Client: The target is the head fiber protein from Porphyromonas: MMKITYNKDTAQGAKEIWREDTVRVDSGGYNLDTTGLTDGSTVDKGTPLVVDFEKRTAKVAKGADESKTNRLLYAGVKVESGATITAVNAADEVRAEIIPLSDAVVKALQANGRFLFLKNPASV

The starting nanobody is: QVQLVESGGGLVQPGGSLRLSCAASGFPVRYYSMAWFRQAPGKEREGVSWLSSDGDTTTYVDSVKDRFTISRHNANNTVYLQMNMLKPEDTAIYYCAAAIPGVFTKEDDPDDYWGQGTQVTVSS

In silico complex, binder last:
Amino acid sequence: MMKITYNKDTAQGAKEIWREDTVRVDSGGYNLDTTGLTDGSTVDKGTPLVVDFEKRTAKVAKGADESKTNRLLYAGVKVESGATITAVNAADEVRAEIIPLSDAVVKALQANGRFLFLKNPASV
Amino acid sequence: QVQLVESGGGLVQPGGSLRLSCAASGFPVRYYSMAWFRQAPGKEREGVSWLSSDGDTTTYVDSVKDRFTISRHNANNTVYLQMNMLKPEDTAIYYCAAAIPGVFTKEDDPDDYWGQGTQVTVSS
């Protein structure tokens, strides 16, 4: 079936998690700390990060680290030795429910003041 | 509630093929990193294949590369694992998993979702 136009137009890989023209990224990249991550796996766009600005490393903010979140991942990367990432330091219309982000991550990023969220306040 | 249900397992001769399905409910698979893991009797669970949430990146453990293909069909909220040229060492319970925040870690994370597993047996 040659419906390539429809297949290419599907949102198969597209995920509108923020307003792209508002996104600001840190100058330069950070080394991904792969400790504890599954070898060969992926880390998705929008994943919360704990960036160490002095060491220039980024750790995935998962579990206890979620409250320390200070950045979001700009583009997906493969978990492998030497991987580097681009960190988002500001964005508008961030859609926490479709990344998705935990409440701890959202609270940490709201305290940062550079992330403006689109979140349904009626969700229980 | 969030649920992952695997199906498609069974008994197959060496060299045969199976297609595993992982039907998700309670969340859209397009927003999550999805993966297949397997566990053979007496062995630790190991990753088999990973699919990034945007669908652009798939990865495989070396032992299944070129034989297994992970895919996602967003319209029916299902992830598949096509398994070709099956070998006796592929015998295992296969589990579908979804990660929050979009990355799989070596240690179990209570925020990740796992299916119940489906048995694949390859024997002559």

Consultant: Every structure and change in binding here is computed, not measured.

Client: Evaluate G102T/D111M, numbering sequentially along each chain. In the binder's CDR3, Gly102 hydrogen-bonds backbone to backbone with target Asp44, and Asp111 sits near target Glu66, a like charge.

Consultant: Predicted affinity falls sharply, and no reliable pose emerges. Removing a repulsion seems helpful, so branched threonine may fit poorly, but the replacements aren't separated.

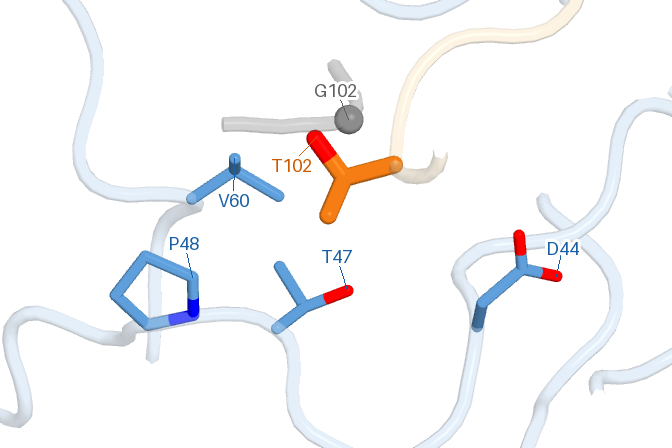
G102T near target Asp44, Thr47, Pro48 and Val60, with the old side chain gray, the new orange and target residues blue. Dashes in these pictures mark polar contacts in a single prediction; the text goes by what most predictions agree on, which may be fewer bonds.

Client: Would Y31L/T105D be expected to raise or lower binding? Binder Tyr31, in CDR1, rests on target Ile98, and its backbone bonds to target Lys15. Binder Thr105's backbone bonds to target Thr38.

Consultant: Lower it, the predictions suggest. This variant can't be placed with confidence. Leucine may cover Ile98 less well than a ring.

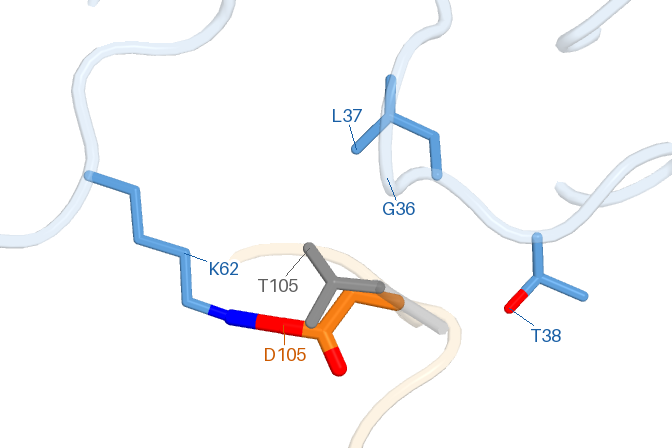
T105D near target Gly36, Leu37, Thr38 and Lys62.

Client: T105S/D112W: good idea or bad? Besides Thr105, it changes binder Asp112, which forms a salt bridge with target Lys62.

Consultant: Bad: predicted binding drops steeply, with no dependable pose. Tryptophan can't supply that charge pairing, a plausible cause.

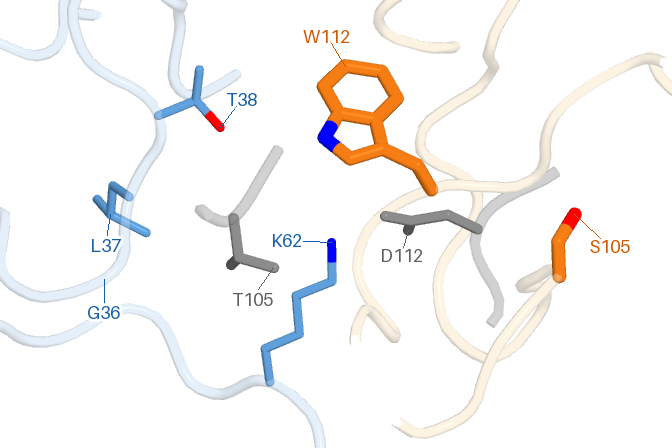
T105S/D112W laid onto the earlier pose, near target Gly36, Leu37, Thr38 and Lys62.

Client: Assess G55K/D112Y. Binder Gly55, in CDR2, only grazes target Gly13, and Asp112 has its salt bridge.

Consultant: Computed affinity decreases greatly, and the pose is uncertain. Both steps that remove Asp112 fare badly, suggesting its charge matters, though each includes another replacement.

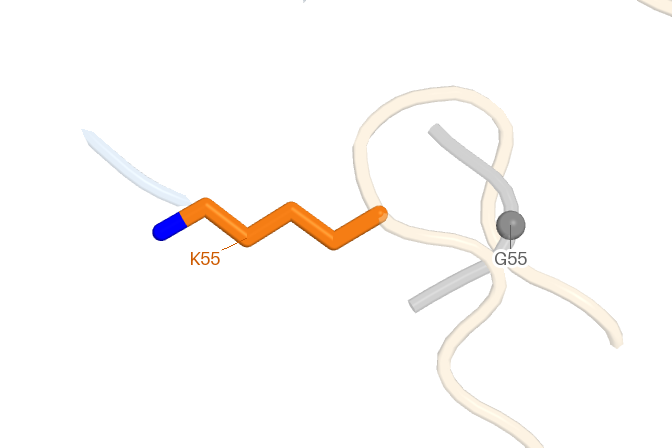
G55K, with no target residue near enough to draw.

Client: Is Y31T/S52Y predicted to strengthen or weaken binding? Tyr31 lies on target Ile98, and binder Ser52, in CDR2, against target Thr42.

Consultant: It is expected to weaken it, with no trustworthy pose. Threonine may be too small to cover Ile98, or tyrosine too large beside Thr42.

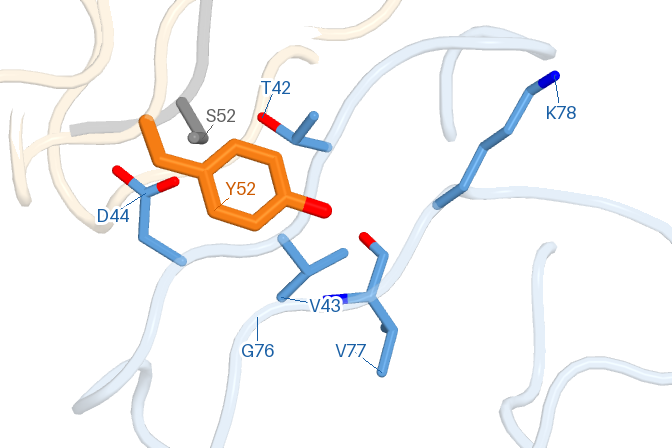
S52Y near target Thr42, Val43, Asp44 and Lys78.

Client: Is Y31Q/S33D a good move? Along with Tyr31, it changes binder Ser33, which bonds to target Asp44 through both backbone and side chain.

Consultant: No, predicted binding falls a long way, and no pose is convincing. Aspartate beside Asp44 probably brings repulsion, and the ring at 31 goes too. The starting nanobody remains the best design so far.

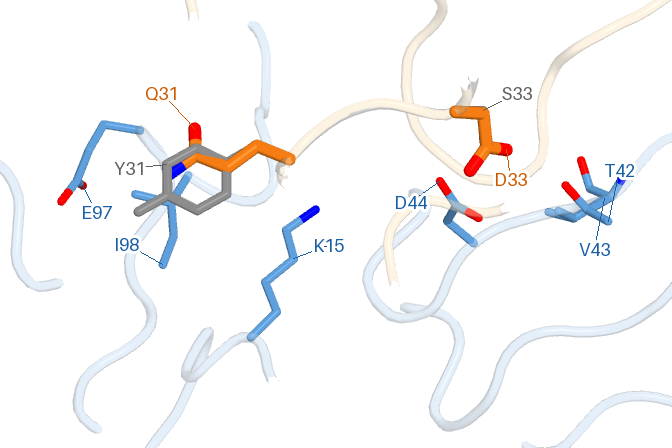
Y31Q/S33D laid onto the earlier pose, near target Lys15, Asp44 and Ile98.

Client: Evaluate R30E/G102N. Binder Arg30 brushes target Ala11, Ala14 and Lys15, and Gly102 has its backbone bond to target Asp44.

Consultant: Predicted affinity increases, making this the best design so far. Asn102 lies against Asp44 and bonds to target Ile99's backbone, while Glu30 only skims Lys15. Binder Ser33 loses its backbone bond, and binder Val103 leaves target Leu37. Asparagine's small amide may suit this polar spot, and dropping a positive charge near Lys15 may also help. Both replacements carry forward.

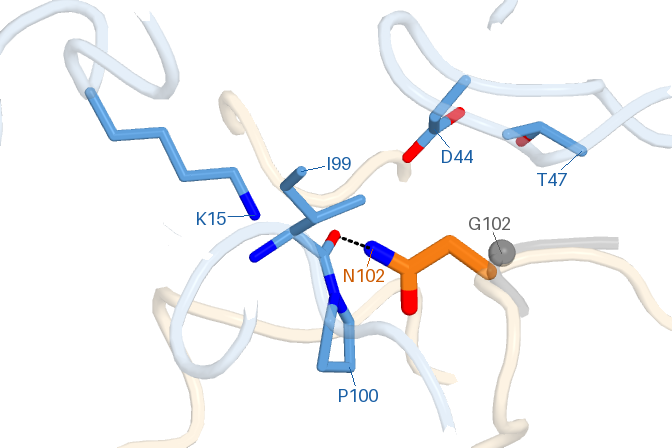
G102N near target Asp44, Thr47, Ile99 and Pro100.

Client: Relative to that design, would S52Y/N102E be expected to raise or lower binding? Ser52 now lightly touches target Thr42 and Asp44, and Asn102 has the contacts just described.

Consultant: It is predicted to lower it greatly, and no pose is reliable. Glutamate would put negative charge beside Asp44, though S52Y also appears in an earlier loss.

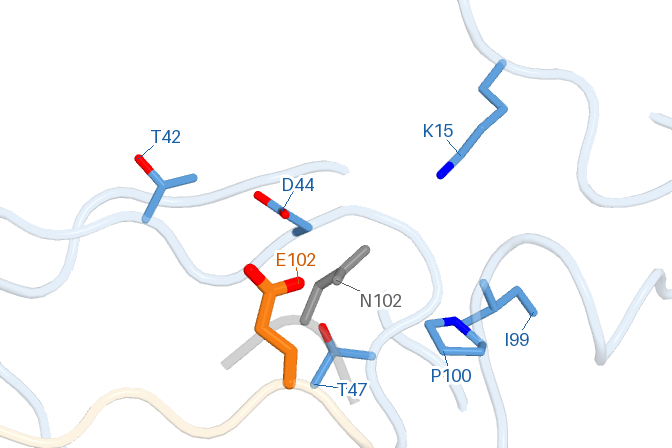
N102E near target Asp44, Thr47, Ile99 and Pro100.

Client: Y31R/S33F: good or bad? Tyr31 still meets target Lys15 and Ile98, and Ser33's side chain bonds to target Asp44.

Consultant: Bad: modelled binding plunges, leaving the placement unresolved. Arginine could repel Lys15, and phenylalanine may crowd Asp44 with no polar group to offer.

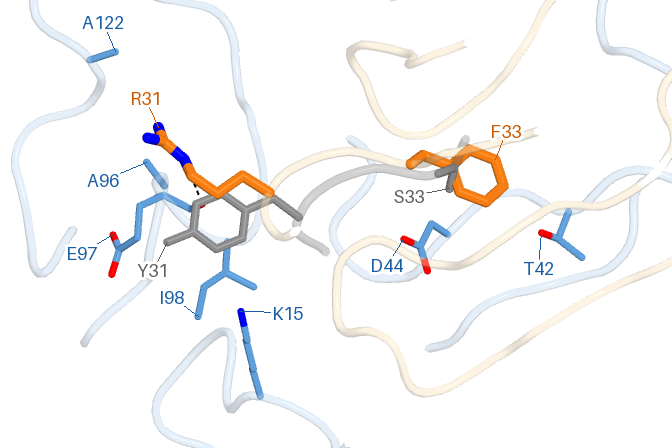
Y31R/S33F near target Lys15, Thr42, Asp44 and Ile98.

Client: Assess S53Y/D54Y in CDR2. Binder Ser53 hydrogen-bonds to target Asp44, and binder Asp54 hardly reaches target Gln12.

Consultant: There is no discernible effect on predicted affinity, so neither is kept. Tyr53 lies against target Asp44, Ile98 and Ile99, and bonds to Lys15 and Lys45's backbone. Tyr54 rests on both lysines. Binder Ser52 gains a bond to Asp44, but Ser53's bonds there go, as do binder Thr57's contact with Thr42 and Asn102's with Asp44. Gains and losses apparently cancel.

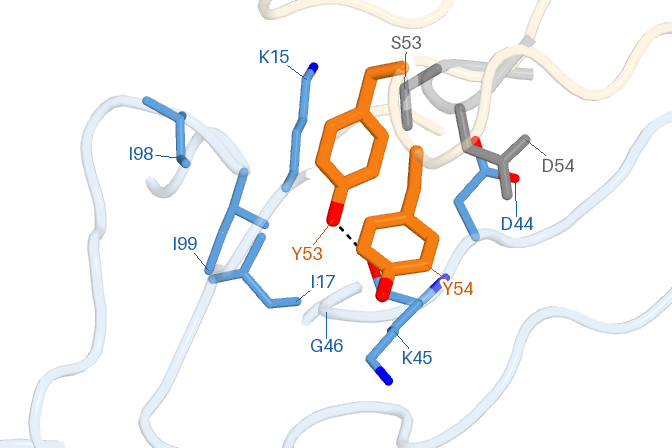
S53Y/D54Y near target Lys15, Asp44, Lys45, Ile98 and Ile99.

Client: Is S33Y/T59L predicted to raise or lower binding? Ser33 bonds to target Asp44, and binder Thr59 sits against target Gly40.

Consultant: Lower it, as modelled. Tyr33 bonds to target Thr42 and presses on it and Asp44, while Leu59 also meets Thr42. Binder Asn102 and Thr105 gain backbone bonds, but Asn102's bond to target Ile99, Tyr31's to Lys15 and Thr57's contact with Thr42 disappear. The extra bulk may displace neighbors.

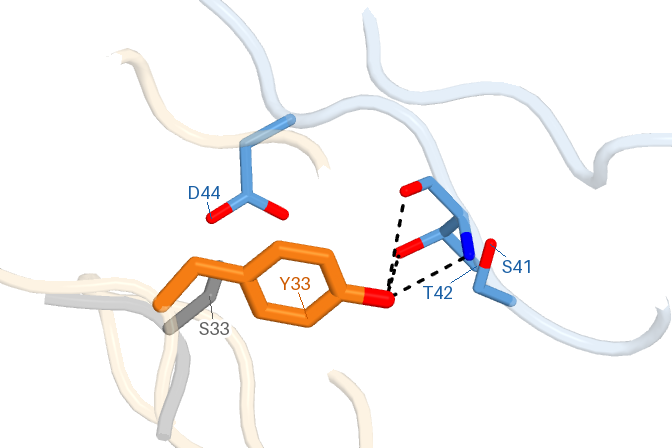
S33Y near target Ser41, Thr42 and Asp44.

Client: Is D54I/N102M a good idea? Asp54 grazes target Gln12, and Asn102 engages target Asp44 and Ile99.

Consultant: Neither good nor bad: predicted binding holds steady, so it isn't adopted. The pose shifts. Ile54 makes backbone bonds to target Lys15 and Asp44 and nestles against Ile17, Ile98 and Ile99, among others. Met102 touches Ile99 without the hydrogen bond. Binder Tyr31 and Tyr32 leave target Ile98 and Pro100, so one hydrophobic fit seems traded for another.

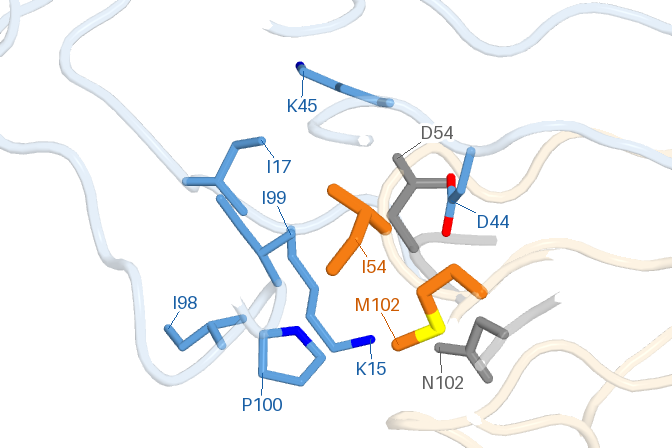
D54I/N102M, with the old binder laid onto the new pose, near target Lys15, Ile17, Asp44, Ile98 and Ile99.

Client: Evaluate Y32I/T57S. Binder Tyr32 rests on target Pro100, and Thr57 on target Thr42.

Consultant: Computed affinity decreases. Ile32 makes no lasting contact, and Ser57 scarcely reaches Thr42. Aromatic rings pack well against proline, so losing that pairing is a likely cost.

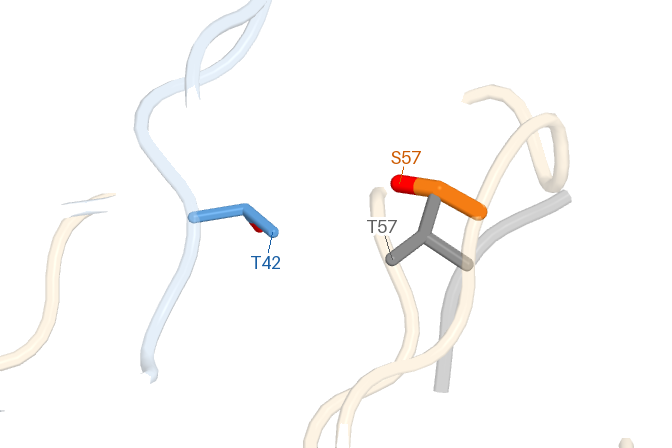
T57S near target Thr42.

Client: Would S33L/T57S be expected to raise or lower binding? Ser33 bonds to target Asp44, and Thr57 touches target Thr42.

Consultant: Raise it, the predictions suggest, giving a new best design so far. Leu33 packs against both Thr42 and Asp44, while Ser57 has no stable contact. Binder Thr59 gains a bond to Thr42, and Asn102 gains backbone bonds to target Asp44 and Thr47, although binder Tyr31 and Phe104 lose theirs to Lys15 and Thr38. Since T57S also features in the preceding loss, leucine is the likelier contributor, perhaps filling the space without a ring's bulk.

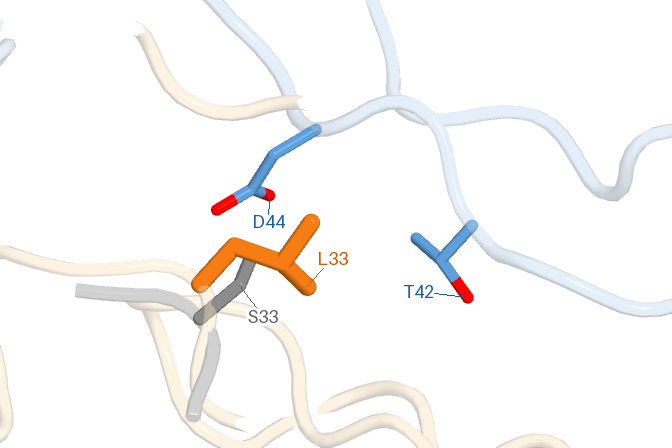
S33L near target Thr42 and Asp44.

Client: On that design, is I100F/P110D good or bad? In CDR3, Ile100 lightly touches target Lys62, Glu66 and Pro100, and Pro110 has no persistent contact.

Consultant: Good: predicted affinity rises, and both are kept. Phe100 lies across target Pro100, Leu101 and Ser102. Binder Pro101 leaves target Pro48 for Glu66 and Leu101, Val103 packs against Lys62, and Asn102 loses its hold on Asp44. The ring probably covers this largely nonpolar loop better. Asp110 makes no lasting contact, but could affect CDR3's shape.

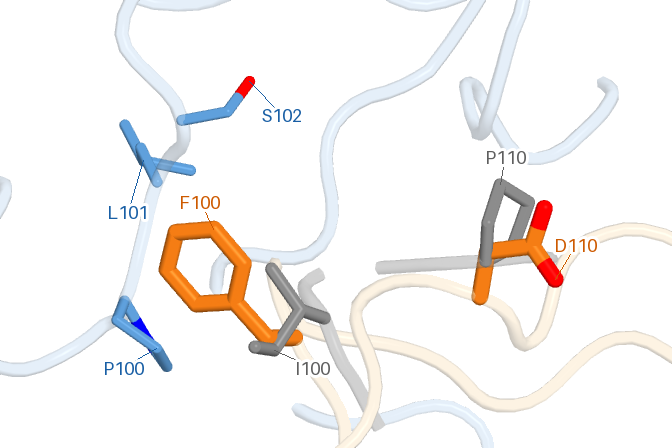
I100F/P110D near target Pro100, Leu101 and Ser102.

Client: Which design is best overall?

Consultant: The one carrying R30E/S33L/T57S/I100F/G102N/P110D, predicted to bind far better than the start, with a confidently modelled interface: QVQLVESGGGLVQPGGSLRLSCAASGFPVEYYLMAWFRQAPGKEREGVSWLSSDGDSTTYVDSVKDRFTISRHNANNTVYLQMNMLKPEDTAIYYCAAAFPNVFTKEDDDDDYWGQGTQVTVSS

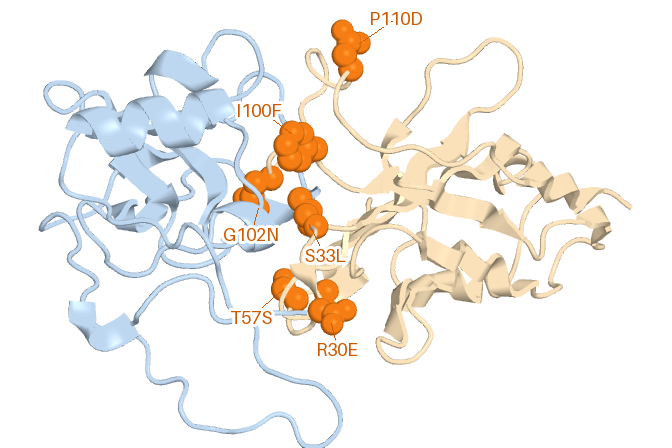
The final complex, with the target pale blue, the binder pale orange and side chains that differ from the start as orange spheres.

Client: What does this target want from a binder?

Consultant: The predictions favor aromatic cover for the target's stretch from Ile98 to Ser102, supplied by binder Tyr31, Tyr32 and Phe100. Around target Thr42 and Asp44, they favor a medium-sized aliphatic residue at binder position 33, with Ser53 and Thr59 making hydrogen bonds. At binder position 102, a neutral amide bonds to target Thr47 and Ile99's backbone. Target Lys62 is held by binder Asp112's negative charge and by packing from Pro101 and Val103, while binder Trp50 and Lys106 cover the area around target Thr38.

They disfavor acidic side chains facing Asp44, rings at binder positions 33 or 52, and giving up Tyr31, Tyr32 or Asp112. Extra contacts from positions 53 and 54 bring no predicted gain when others are lost. Every step pairs two replacements, so these single-position preferences remain inferences.